# Shaping a minibinder against a cupin protein

The target is a quercetin dioxygenase-like cupin family protein from Actinomycetes.

Target sequence: MQKTSLTALARHELEHAQNSSSGRSAKTVFGGREHALRQTLIALREGVTMGDHESPGDATVHVLSGRIELTTADASWSGWNGDLIIVPDAIHNVRALEDSVLLLTVVKKA

Starting binder: SRRRRIAEASIRAAEEYLREAGDQEAADDLVGQLENTRDQYAGNPLIALRSFREELEAVAENAEQEYGYSELARILRRLQ

Structure prediction before any mutation:
Amino acid sequence: MQKTSLTALARHELEHAQNSSSGRSAKTVFGGREHALRQTLIALREGVTMGDHESPGDATVHVLSGRIELTTADASWSGWNGDLIIVPDAIHNVRALEDSVLLLTVVKKA
Amino acid sequence: SRRRRIAEASIRAAEEYLREAGDQEAADDLVGQLENTRDQYAGNPLIALRSFREELEAVAENAEQEYGYSELARILRRLQ
């Protein structure tokens, strides 16, 4: 599996999120036990929040489509399609301000 | 922690089941989702237990609904 269309996968996962009771879906795009890198595509319906959680390691979020708000105790940032957000080393949540698709990239903790 | 142990047991169960089934793509996908759950929700007691459980259940639903692995979903739910 040498290539994945993120555009096609984003469409599929957003449709799944729209039909899900949680309003979200996820698909691991790259990973496995033998790799330090994990990339997960996450689709969120408008208004859905990934509740407070911590960073899973060194991580970024690339907003592939839509708009999200990332909130810590001290601050909020918005990200639009094309933005790359450095995931903070603090408890945060992510709220979809419209239907959104994100690519989460993580270097796994040992 | 108890949450970390549950998440790691879930990862092992998914890996074993899907290796036996010969479905490495489903294994990579579902294990990756469980690893995210572990890394994001299992280590900090300030994070709500309900949020951790909801994430585990989302993976069990995906095993069943995306891939048709109802037995794996049952195994994962039992570990919660």

Every structure and binding outcome described here is computed, and none has been measured.

## From the target's Ala26 strand to its His53 loop

The binder's Gln33, in helix 2, rests on target Ala26 and hydrogen-bonds to its backbone, while Glu66, in helix 3, sits near the like-charged target Glu13. What does Q33N+E66P do?

The modelled interaction gets much weaker, and the starting binder remains the working design. No reliable pose emerges. Asparagine may be too short to reach Ala26, and proline may disrupt helix 3, but the trial cannot separate the two.

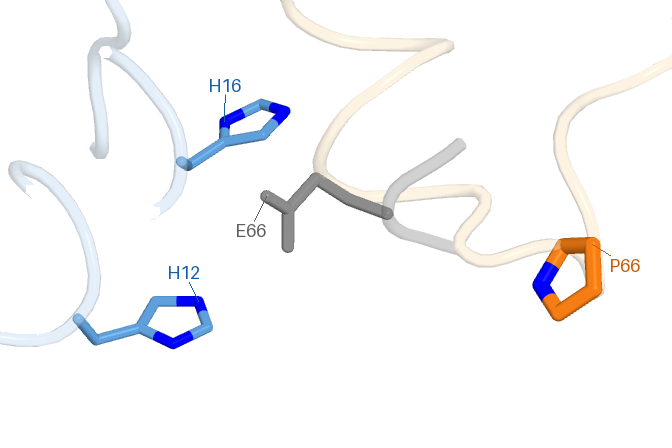
E66P laid onto the earlier pose near target His12 and His16, with the old side chain gray, the new one orange and target residues blue. Only one of the repeated predictions is pictured each time, with dashes for its possible hydrogen bonds; the description keeps to bonds found in a majority of the models.

Ser51, in the binder's helix 3, has no consistent contact with the target. How does S51N fare?

The modelled interaction strengthens, and S51N enters the working design. Asn51 lies against target Gly51 and hydrogen-bonds to the backbone of target Asp52. The binder's Asn44 also gains a hydrogen bond to target Glu54. The longer amide probably reaches backbone that serine could not.

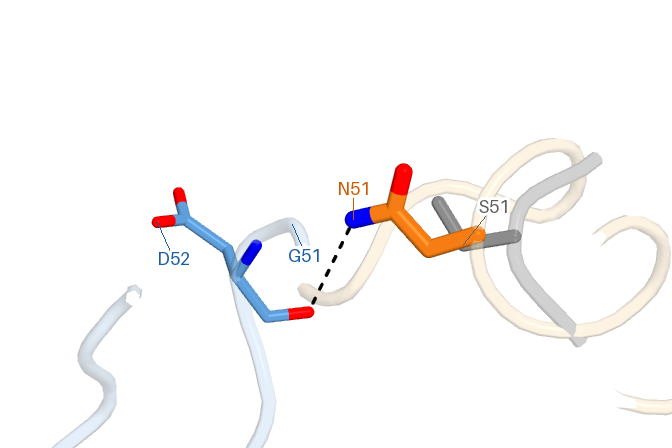
S51N beside target Gly51 and Asp52.

The binder's loop residue Ile47 nestles against target His53, Glu54 and Ile91, while its own Glu54, in helix 3, only grazes target Arg24. What follows from I47M+E54D?

The modelled interaction is far weaker, so the pair is dropped. Both new residues keep the same partners, and the binder even gains contacts elsewhere, so the contacts do not explain the loss.

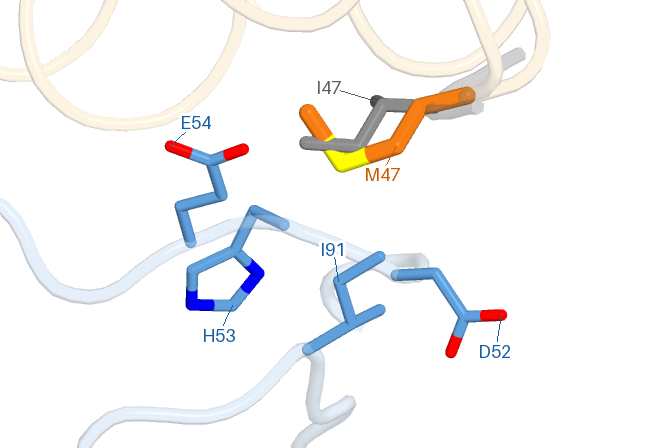
I47M with target Asp52, His53, Glu54 and Ile91.

Gln40, in the binder's helix 2, lies against target His53 and Pro56 and shares a backbone hydrogen bond with target Glu54. What happens with Q40F?

This trial greatly weakens the modelled interaction and is set aside. Phe40 keeps those contacts and adds target Leu104 and Val106, but the binder's Asp39 leaves target Pro56 and its Asn51 loses the bond to target Asp52. The rigid ring may push its neighbours out of position.

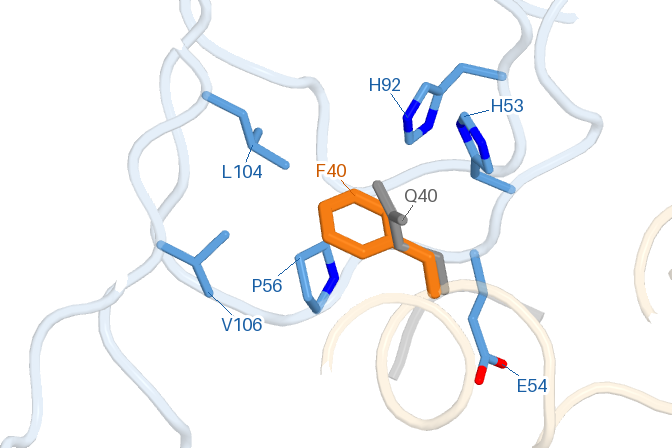
Q40F among target His53, Glu54, Pro56, Leu104 and Val106.

The binder's Asn36, in helix 2, leans on target Arg38 and hydrogen-bonds to it and to Thr40. Binder Tyr67 hydrogen-bonds to target Lys27. What is the effect of N36I+Y67E?

A much weaker modelled interaction results, with no dependable pose, and neither mutation is kept. Isoleucine cannot make the amide's hydrogen bonds, and glutamate may not reach Lys27 as tyrosine does. Either could be responsible.

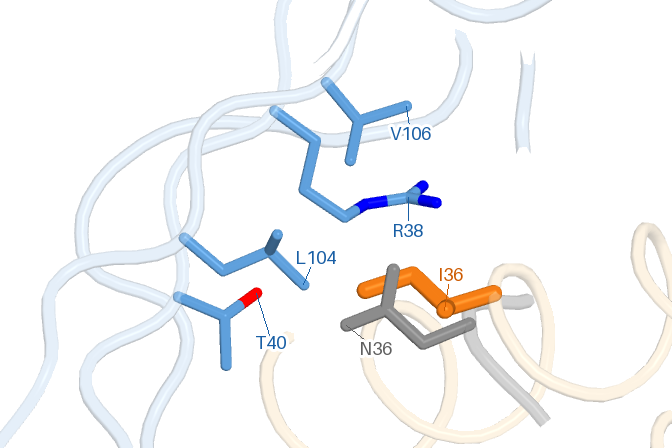
N36I near target Arg38, Thr40, Leu104 and Val106.

The binder's Asn51 touches target Gly51 and bonds to the backbone of target Asp52. How does N51L compare?

The modelled interaction weakens sharply and the binder finds no convincing pose, so Asn51 stays. Serine held a pose without this bond, so its loss is probably only part of the reason. A bulky nonpolar group may also sit badly against the polar backbone.

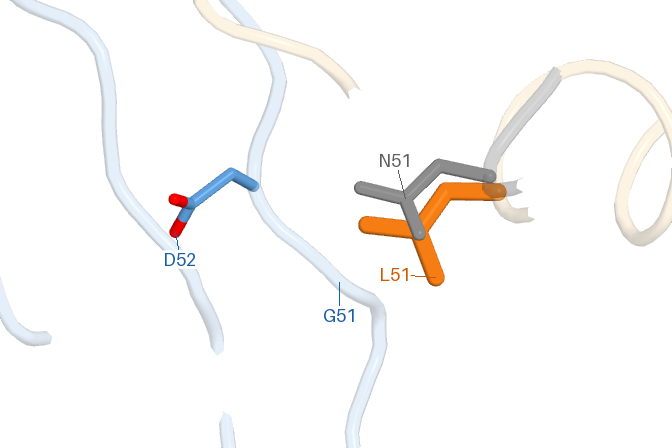
N51L laid onto the earlier pose beside target Gly51 and Asp52.

## Along the target's Arg24–Thr28 strand

The binder's Gly32, in helix 2, just brushes target Thr28 and Arg38, and its Ala58, in helix 3, brushes target Arg24. What comes of G32S+A58Y?

The modelled interaction gets weaker, and the pair is discarded. Ser32 settles against target Thr28 and Arg38 and bonds to the backbone of target Gly32. Tyr58 covers target Arg24 to Ala26 and bonds to the Ser25 and Ala26 backbone. However, the binder's Glu61 loses contacts with target Ser20 and Ser21, suggesting that the added bulk shifts helix 3.

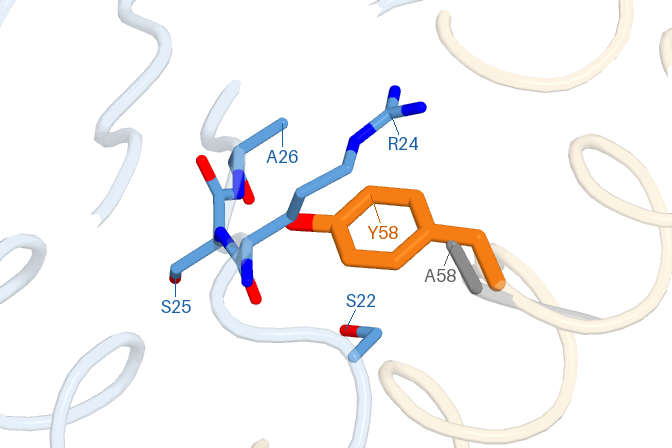
A58Y with target Ser22, Arg24, Ser25 and Ala26.

The binder's Gln33 both touches target Ala26 and bonds to its backbone. What does Q33F do?

It leaves the modelled interaction far weaker and is not kept. Phe33 still touches Ala26 but cannot supply the hydrogen bond. Despite some new contacts elsewhere, the salt bridge from binder Glu35 to target Arg38 also disappears. This strand seems to favor a polar partner here.

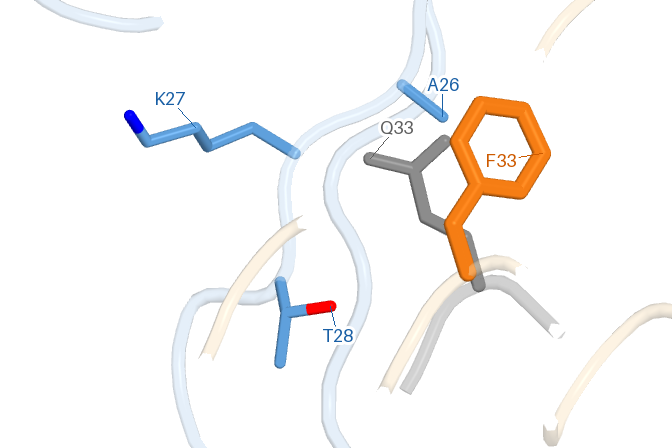
Q33F beside target Ala26, Lys27 and Thr28.

## The binder's loop and its flanking helices

Asp28, in the binder's helix 2, skims target Thr28, and its loop residue Leu46 rests on target Ile91. What about D28N+L46F?

The modelled interaction is essentially unchanged, and the working design stays as it is. Asn28 remains marginal, Phe46 only skims Ile91, and binder Glu66 loses contact with target His16. Both mutated positions appear peripheral.

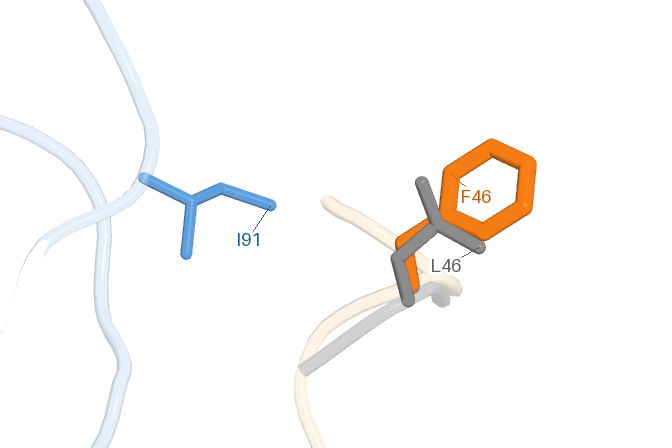
L46F next to target Ile91.

Tyr41, in the binder's helix 2, lies against target His53 and hydrogen-bonds to it. How does Y41W fare?

Here the modelled interaction becomes much weaker, so tyrosine stays. Trp41 makes only glancing contact with target Asp52, His53 and Glu54. Other binder residues pick up hydrogen bonds, but Ile47 loses target His53 and Asp39 loses target Pro56. The larger ring, lacking the hydroxyl, probably fits this loop poorly.

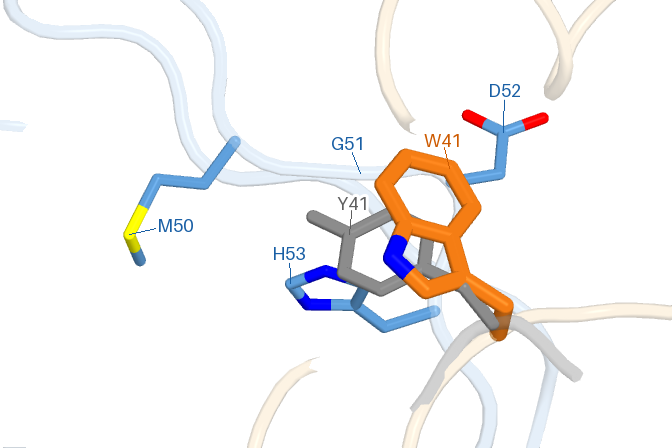
Y41W with target Met50, Gly51, Asp52 and His53.

The binder's Thr37, in helix 2, has no regular target partner, while Gln40 meets target His53, Glu54 and Pro56. What follows from T37V+Q40M?

The modelled interaction gets stronger, and both mutations are carried forward. Val37 likewise has no regular partner, Met40 keeps glutamine's contacts, and binder Tyr41 gains a bond to the backbone of target Gly51. Flexible, nonpolar methionine may suit a site where phenylalanine seemed too bulky, though valine could contribute within the binder.

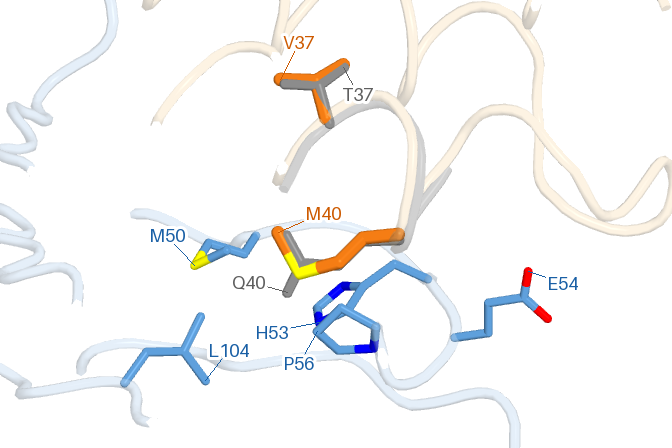
T37V+Q40M near target Met50, His53, Glu54, Pro56 and Leu104.

Phe52, in the binder's helix 3, makes no lasting contact with the target. What is the effect of F52L?

A stronger modelled interaction brings F52L into the working design. Leu52 makes no lasting contact either, but binder Ala58 now rests on target Arg24, and the binder's Arg38 no longer crowds the target's Arg38. The effect is probably indirect, through how the binder's helices fit together.

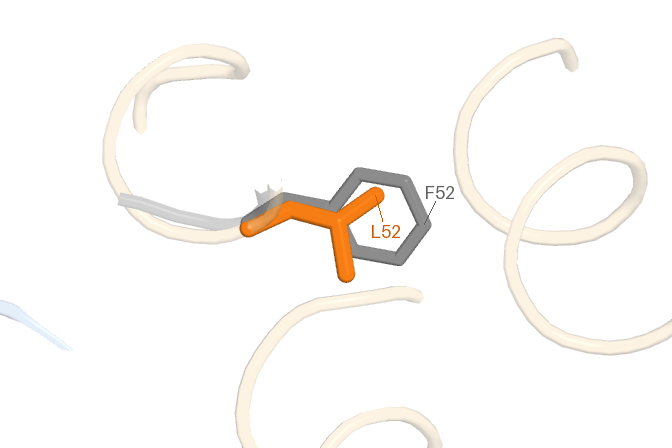
F52L, with no target residue close enough to be drawn.

## The target's His16–Thr28 stretch

In the binder's helix 3, Glu55 forms a salt bridge with target Arg24, and Glu61 hydrogen-bonds to the side chains and backbone of target Ser21 and Ser22. What happens with E55R+E61K?

The modelled interaction is greatly weakened, with no trustworthy pose, and both glutamates stay. Arg55 would face another positive charge, and lysine cannot accept hydrogen bonds as glutamate does. Either change could account for the loss.

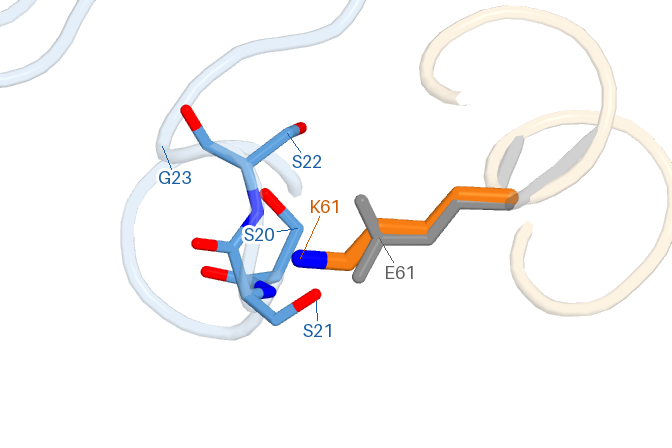
E61K laid onto the earlier pose near target Ser20, Ser21, Ser22 and Gly23.

Binder Glu55 pairs with target Arg24, and binder Ala58 rests on the same arginine. How does E55R+A58N compare?

The modelled interaction gets far weaker, no reliable pose is found, and the pair is dropped. The two trials sharing E55R point toward repulsion from Arg24, although that mutation is never tested alone and Asn58 may add crowding.

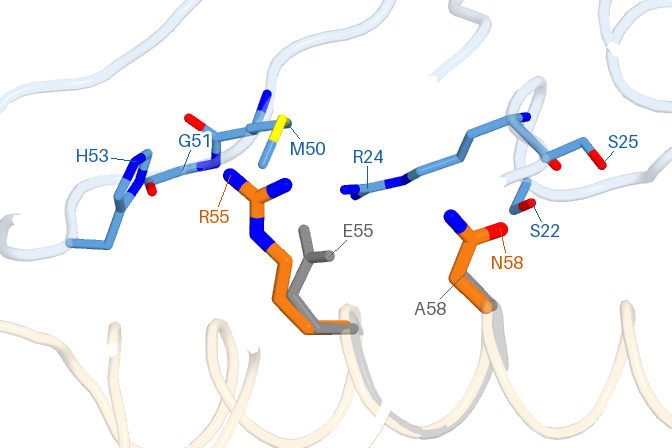
E55R+A58N laid onto the earlier pose near target Ser22, Arg24, Ser25 and His53.

Asp29, in the binder's helix 2, forms a salt bridge with target Lys27 and hydrogen-bonds with target Thr28. What does D29M do?

The modelled interaction weakens greatly, so aspartate stays. Met29 merely rests on Thr28, without the salt bridge or hydrogen bonds, and helix 3 loses contacts with target Ser20 and Arg24. The carboxylate probably helps anchor the binder on this strand.

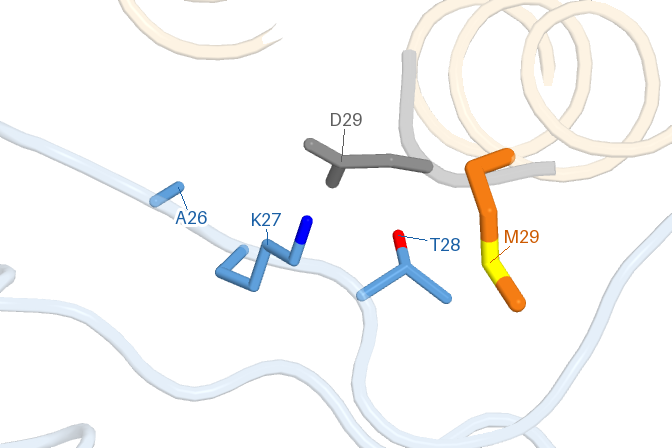
D29M beside target Ala26, Lys27 and Thr28.

Gln65, in the binder's helix 3, lies against target Ser20. What comes of Q65N?

The modelled interaction holds about level, and the mutation is not adopted. The shorter Asn65 only grazes target His16 and Ser20, suggesting that this contact contributes little.

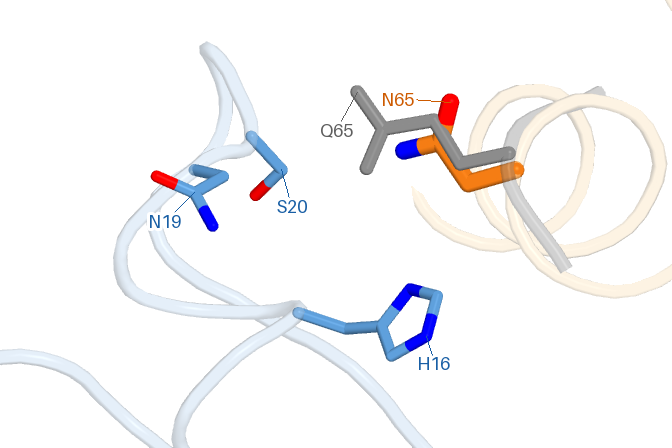
Q65N with target His16, Asn19 and Ser20.

Binder Asp29 and Glu55 form salt bridges with target Lys27 and Arg24, respectively. What is the effect of D29E+E55Q?

The modelled interaction ends up much weaker, and the working design is retained. Glu29 still touches Lys27 and bonds to target Thr28, and Gln55 rests on Arg24, but both salt bridges are gone. So is the one from binder Glu35 to target Arg38, though Glu35 now pairs with target Arg33. Position as well as charge may matter, but the two mutations cannot be weighed separately.

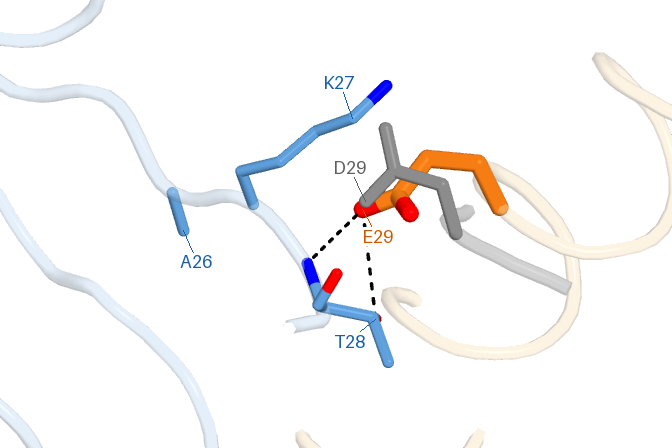
D29E beside target Ala26, Lys27 and Thr28.

## What this target wants from a binder

The best design carries T37V+Q40M+S51N+F52L. Its modelled interaction is much stronger than the starting binder's, and its interface is confidently predicted.

Final binder: SRRRRIAEASIRAAEEYLREAGDQEAADDLVGQLENVRDMYAGNPLIALRNLREELEAVAENAEQEYGYSELARILRRLQ

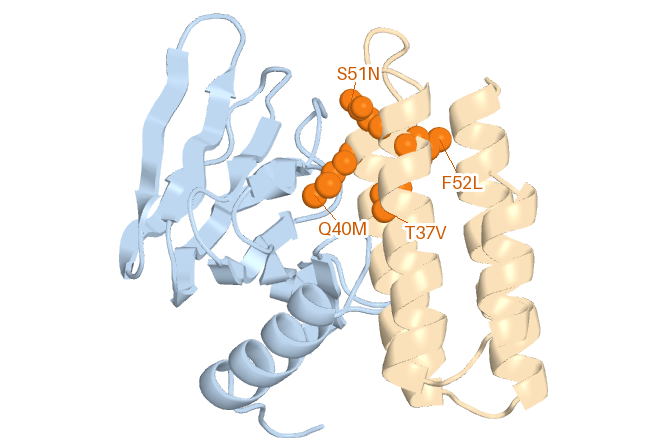
The whole final complex, with the target pale blue, the binder pale orange and side chains that differ from the start as orange spheres.

Along the target's Arg24–Thr28 strand, the predictions favor well-placed polar groups on the binder: Asp29 for target Lys27 and Thr28, and Gln33 for the Ala26 backbone. They also favor keeping binder Glu55 opposite target Arg24, Glu61 at the serine loop and Asn36 at target Arg38 and Thr40, although those three were changed only in pairs.

At the target's Gly51–Pro56 loop, they favor binder Tyr41 against His53, the Asn51 amide against the backbone, and a slender, flexible side chain at position 40. Met40 and Val37 are supported together, as is keeping Ile47 with the binder's Glu54. Leu52 appears to help without a direct contact, while positions 28, 46 and 65 seem more tolerant.

The predictions argue against bulkier aromatic rings at binder positions 33, 40 and 41, nonpolar replacements at 29 and 51, and probably positive charge facing target Arg24. New contacts are no guarantee of a stronger modelled interaction, especially when they cost existing ones.